# A helical minibinder against a Rhodobacterales DUF1488 family protein

Target, a DUF1488 family protein from Rhodobacterales: MLPVKLDVQGRDVVQGAYRIETDAGRVLVPECLMEGLRPGERPSHQEAYEWIAAHSRQICRAIETLTAGRPPRPPYDLITLLHLAE

Starting binder, 88 residues: SNVNYFGMAEADAQELIKLIERGDPEKVVKLAKSLGETPKQLLYRMKQALQQMGDKKGLKELKKMEELVREYEGAQAEEFEKLFEEFN

Computed backbone of the complex, before any changes:
């Protein structure tokens, strides 16, 4: 697994996901992966950034799987690759 | 007929569509639980499917259901906390 810098850009309100710039391109990481919150709550930006940092290895593995054209393991199959890096 | 439902079986996706149209968040939560997923994850899969199909009407209905589920789960959690506090 390649180390990937995850540069969190902000929340996409329509998607309910966070936009992340990475070495492999741009991805969406949905809020619905960020479990451990109380039911009915959305993560704060700080909570989401901390979750993304804490799960960066799993996210990078999902990105690697997506760039190979395969779905990652659920629930990481919900991560979307928007654009590949050149 | 062979729409990509992003990890949902077609039968489950069709059931979810009906529940969204009816505005029934409790049954959406029960369906998600039966599938071993959170309601947010299940609804996100449907969002991806509706976006790929370009179904703008379905996306509006989905957005309403996301709000209904959030309110339903929030109300359930609040009631549970009250009961827990009464027993502690």
């Amino acid at each position: 697994m390649l180390p990937v810098k995850l540069d969190v850009q902000g929340r996409d309100v329509v998607q309910g996901a966070y936009r992340i710039e990475t070495d492999a391109g741009r991805v969406l990481v949905p809020e619905c992966l960020m479990e451990g919150l109380r039911p009915g709550e959305r993560p704060s930006h700080q909570e989401a950034y901390e979750w993304i940092a804490a799960h960066s290895r799993q996210i990078c593995r999902a990105i690697e799987t997506l760039t190979a054209g395969r779905p990652p393991r659920p629930p990481y199959d919900l991560i979307t690759l928007l654009h590949l890096a050149e | 007929s062979n729409v990509n439902y992003f990890g949902m079986a077609e039968a489950d996706a069709q059931e979810l569509i009906k529940l969204i149209e009816r505005g029934d968040p409790e049954k959406v939560v029960k369906l998600a639980k039966s599938l071993g997923e959170t309601p947010k994850q299940l609804l996100y899969r449907m969002k991806q499917a509706l976006q790929q199909m370009g179904d703008k009407k379905g996306l509006k209905e989905l957005k309403k259901m996301e709000e209904l589920v959030r309110e339903y789960e929030g109300a359930q959690a609040e009631e549970f906390e009250k009961l827990f506090e009464e027993f502690n």

The site has two parts. Binder helix 3 lies across a patch formed by target P30, C32 and L78, bordered by Q15, D77 and T80. Binder helix 4 meets the target loop running from R38 to E41. Nothing here has been measured: structures and changes in binding alike are computed. Each candidate is built on, and compared with, the best design so far, called the parent.

## Along the two helices

Q48L+A77E increases predicted affinity greatly and becomes the parent. On helix 3, Q48 only grazes target Q15 and T80, whereas leucine rests against T80. On helix 4, A77 contacts target P39, and glutamate instead forms a salt bridge with R38. Binder Y44 also gains a hydrogen bond and packing with target Q15. Either mutation could account for the gain.

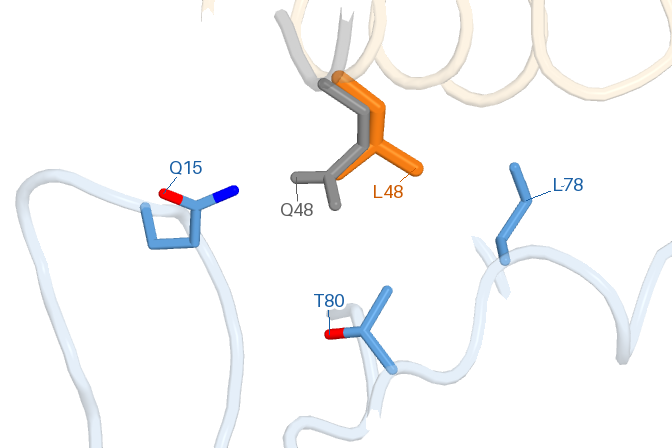
Q48L beside target Q15, L78 and T80, with the old side chain gray, the new one orange and target residues blue. Here and below, any dashes link polar atoms that lie close in one sampled model; some don't hold up in repeat predictions, and the text doesn't count them.

With Y44W+K47Q, predicted affinity decreases sharply. In the parent, helix 3 residue Y44 covers target P30, C32 and L78 and hydrogen-bonds to Q15, while K47 bonds to the Q15 backbone. The candidate cannot be placed reliably, so its contacts are unknown, but both mutations alter groups that hold Q15.

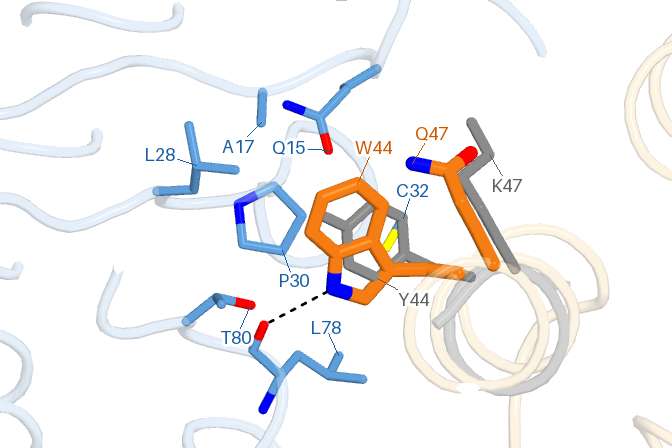
Y44W+K47Q with target residues including Q15, P30, C32 and L78.

G74I increases predicted affinity and is carried forward. Glycine at this helix 4 position makes no lasting contact, while isoleucine reaches target P39 and G40, and binder R70 gains a hydrogen bond to the G40 backbone. A proline and a glycine offer an exposed surface that a nonpolar side chain can plausibly cover. Replacing glycine may also steady the helix.

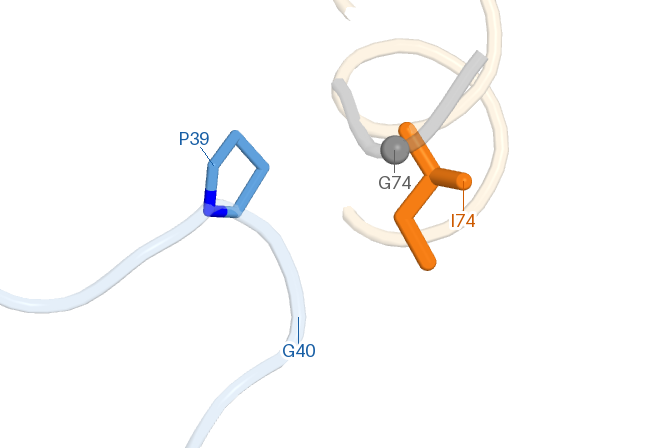
G74I opposite target P39 and G40.

Y44W+E77W brings a large decrease in predicted affinity. W44 keeps the tyrosine's packing partners but hydrogen-bonds to the target L78 backbone instead of Q15, and binder Q51 loses its own bond to Q15. Position 77, which in this parent lies against target P39, still does so as tryptophan. The disturbance around Q15 is the likelier cause, though this pair alone cannot show it.

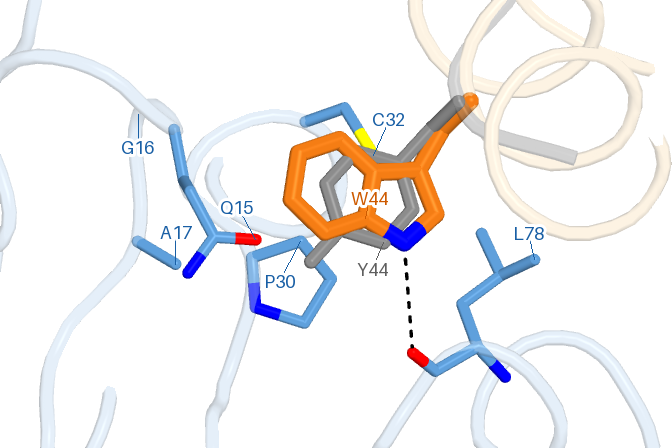
Y44W among target Q15, P30, C32 and L78.

Predicted affinity decreases with V69I+I74G. Position 69 on helix 4 has no stable target contact with either side chain. Glycine at 74 gives up the packing on target P39 and G40, only skimming P39, and binder L48 loses T80. This agrees with the earlier gain from isoleucine alone.

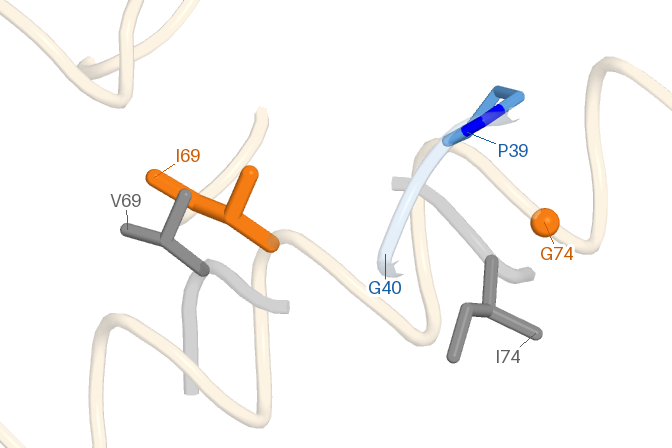
V69I+I74G with target P39 and G40.

## Polar side chains on helix 3

K47H decreases predicted affinity. The lysine hydrogen-bonds to the backbone of target V14 and Q15, while histidine bonds only to Q15. Binder Y44 also loses its hold on Q15, and R70 its bond to target G40. Lysine's length and flexible amino tip probably suit these backbone carbonyls better than a short ring does.

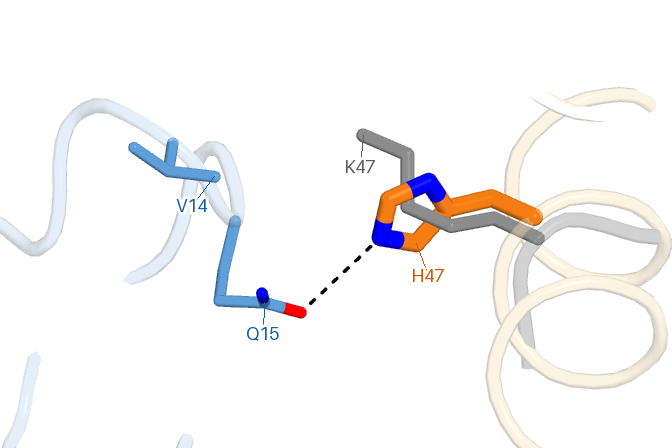
K47H next to target V14 and Q15.

For Q41L, the decrease in predicted affinity is large. Glutamine packs against target C32 and L78 and hydrogen-bonds to the C32 backbone. Leucine keeps that packing and adds P75, but cannot make the bond. Extra nonpolar contact apparently fails to pay for a backbone group left without its partner.

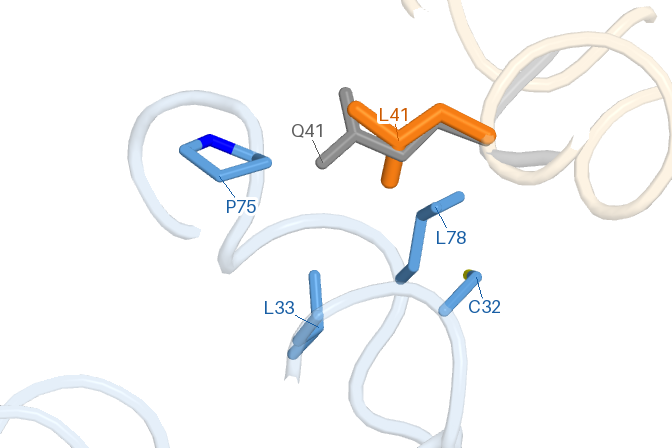
Q41L with target C32, L33, P75 and L78.

## Helix 1 and the loop-facing helix 4

E21K leaves predicted affinity essentially unchanged and is not kept. Neither side chain at this helix 1 position engages the target, which probably explains why even a charge reversal matters so little.

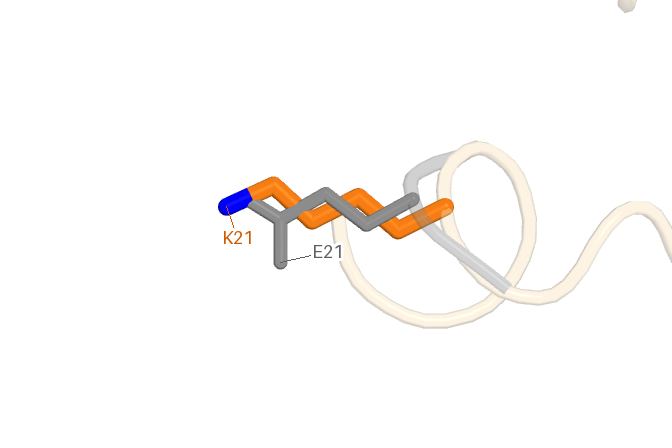
E21K, with no target residue near enough to draw.

M65A+R70D+E77W increases predicted affinity, and all three helix 4 mutations pass into the parent. Position 65 stays clear of the target. D70 still touches target G40 but lacks the arginine's backbone hydrogen bond, and W77 lies on P39 as glutamate does. Binder E73 gains packing on P39, while K40 loses contact with target C32. Aromatic rings often sit well on proline, but the contacts do not clearly explain the gain or single out a mutation. The result does suggest that Y44W is the liability in Y44W+E77W.

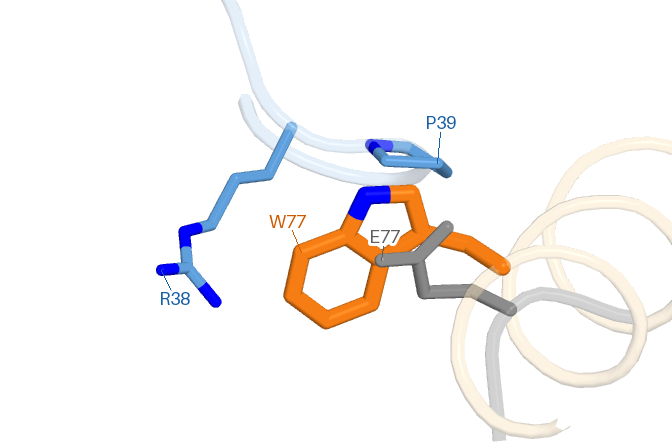
E77W beside target R38 and P39.

## The patch around target C32 and L78

K40V+Q41G+Y44H decreases predicted affinity steeply. V40 trades a hydrogen bond to the target E41 backbone for packing on C32. G41 loses the C32 backbone bond and most of its packing. H44 still covers target P30, C32 and L78 but misses Q15. Binder K47 also loses both backbone bonds, although L48 picks up target L78. The loss of so much polar anchoring is a plausible cause.

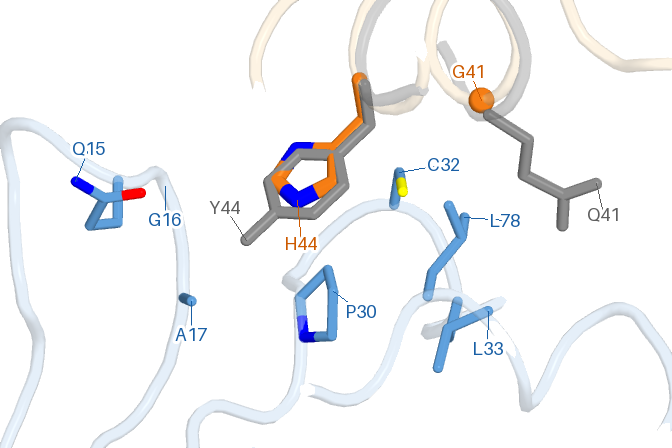
Q41G+Y44H with target residues including Q15, P30, C32 and L78.

A large decrease in predicted affinity follows Y44V+E81W. Of the tyrosine's partners, valine reaches only target C32, and binder K47 and L48 lose their contacts with target V14, Q15 and T80. On helix 4, E81 merely brushes target R38, and tryptophan finds no steady partner. Valine is probably too small for the patch, though W81 may contribute.

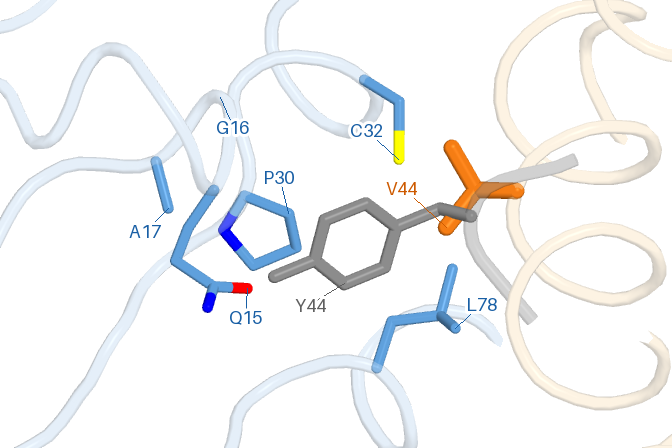
Y44V facing target Q15, P30, C32 and L78.

Y44N+I74M decreases predicted affinity greatly. No dependable bound arrangement emerges, so only the parent offers clues. Asparagine removes the ring spanning target P30, C32 and L78, and methionine replaces the branched side chain on P39 and G40. Their shares cannot be separated.

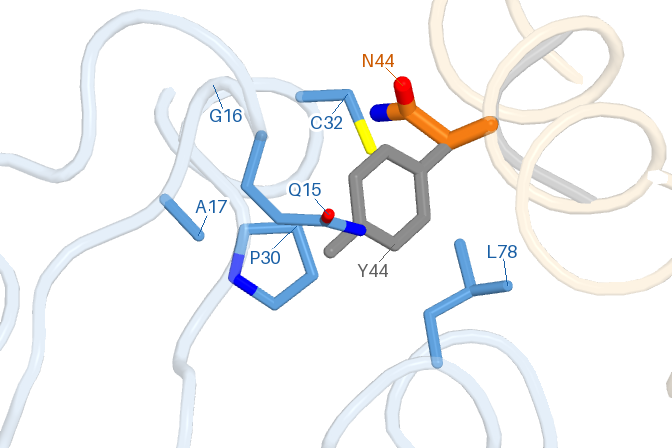
Y44N laid onto the parent's pose, near target Q15, P30, C32 and L78.

R45E on its own decreases predicted affinity sharply. The helix 3 arginine forms a salt bridge with target D77 and lies against L78, while the glutamate candidate has no trustworthy placement. Putting a negative charge by D77 would be expected to turn attraction into repulsion.

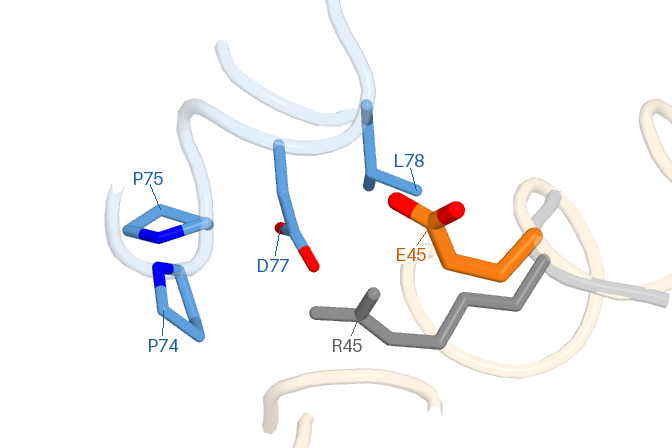
R45E laid onto the parent's pose, with target P74, P75, D77 and L78.

With K47Y, predicted affinity decreases. Tyrosine leans on target Q15 but makes neither of the lysine's backbone bonds. Binder Y44 loses its Q15 contacts, although K40 regains target C32. As with histidine, a ring at 47 seems to be a poor substitute and to unsettle its neighbour.

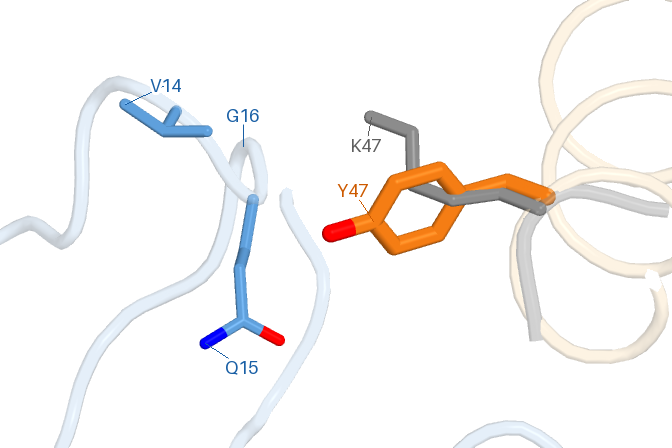
K47Y beside target V14, Q15 and G16.

Predicted affinity decreases greatly for Q41K+Y44L+R45F. The candidate cannot be positioned with confidence. The mutations remove the amide that bonds to target C32, the ring and hydroxyl that reach Q15, and the charge that pairs with D77, so any of them could be responsible.

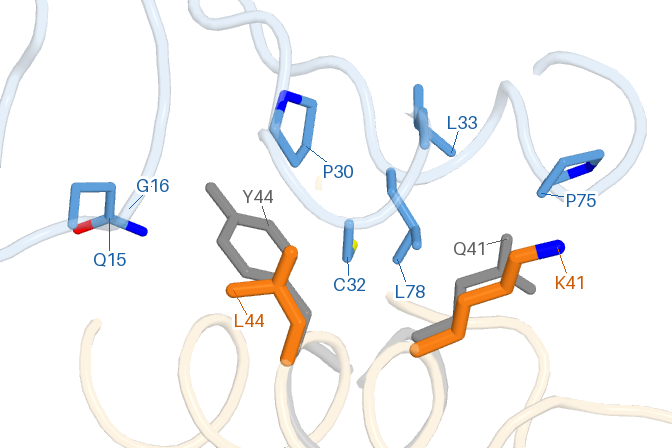
Q41K+Y44L laid onto the parent's pose, among target Q15, P30, C32, P75 and L78.

R45N+K47N produces a steep decrease in predicted affinity, and its bound position is uncertain. Asparagine is polar but short and neutral. It cannot replace the salt bridge to target D77 and probably falls short of the V14 and Q15 backbone.

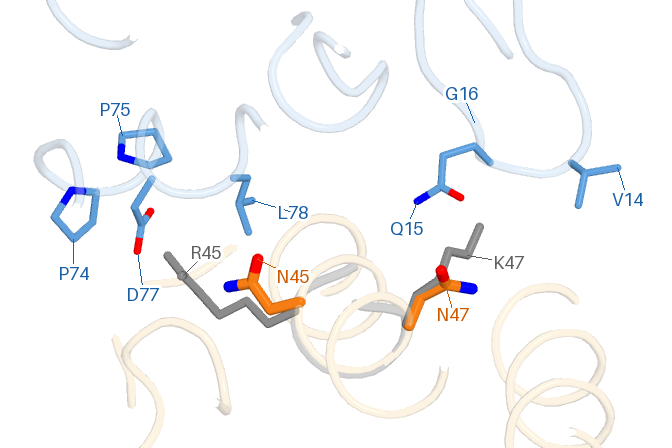
R45N+K47N laid onto the parent's pose, with target V14, Q15, D77 and L78.

Y44W+D70E+E73S decreases predicted affinity. On helix 4, E70 and S73 preserve the contacts with target G40 and P39. W44 extends its packing to target A17 and L28 but lacks the hydrogen bond to Q15, and binder K47 loses its bond to V14. Every candidate containing W44 fares worse than its parent, which suggests that a larger ring cannot replace the tyrosine's fit and hydroxyl.

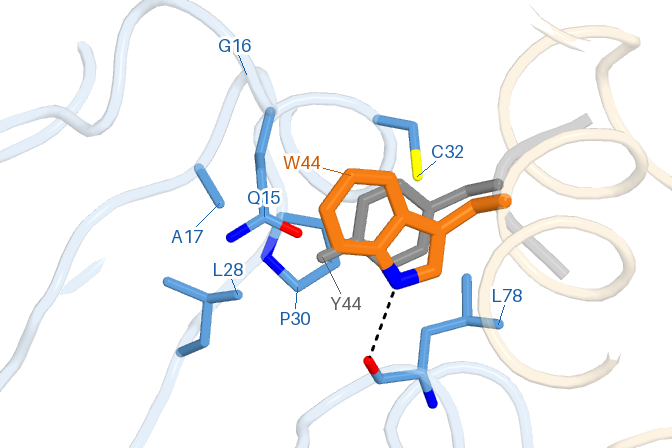
Y44W with target residues including Q15, A17, L28, P30, C32 and L78.

## The whole interface

The best design overall comes from the M65A+R70D+E77W candidate. Relative to the start it carries Q48L+M65A+R70D+G74I+A77W, with much higher predicted affinity and a confidently modelled interface.

Its sequence: SNVNYFGMAEADAQELIKLIERGDPEKVVKLAKSLGETPKQLLYRMKLALQQMGDKKGLKELKKAEELVDEYEIAQWEEFEKLFEEFN

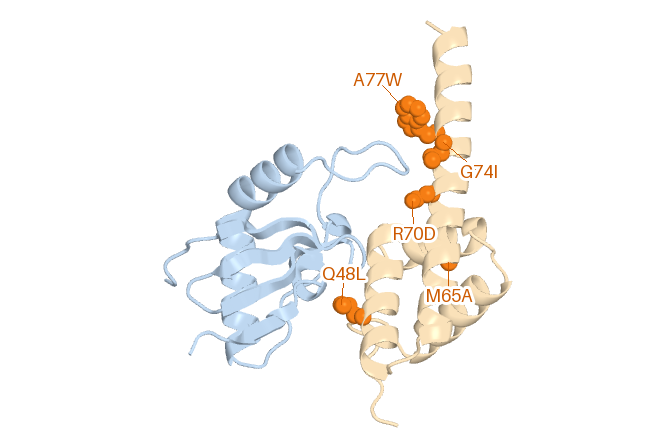
The final complex, with the target pale blue, the binder pale orange and side chains that differ from the start as orange spheres.

On helix 3, the predictions favor side chains that combine packing with specific polar contacts. They prefer glutamine at 41 for the target C32 backbone, arginine at 45 for D77, and lysine at 47 for the V14 and Q15 backbone. Tyrosine at 44 covers target P30, C32 and L78 while bonding to Q15. Every candidate replacing it does worse, although none changes it alone. Leucine at 48, against target T80, belongs to a favorable pair, and binder K40 and Q51 add hydrogen bonds at the edges.

On helix 4, the predictions favor nonpolar cover for target P39 and G40, most clearly isoleucine at 74. Tryptophan at 77 and aspartate at 70 are supported only as part of a combination. The changes to avoid are an acid at 45, rings at 47, glycine at 74, and giving up the hydrogen bonds at 41 or 44 for more nonpolar surface.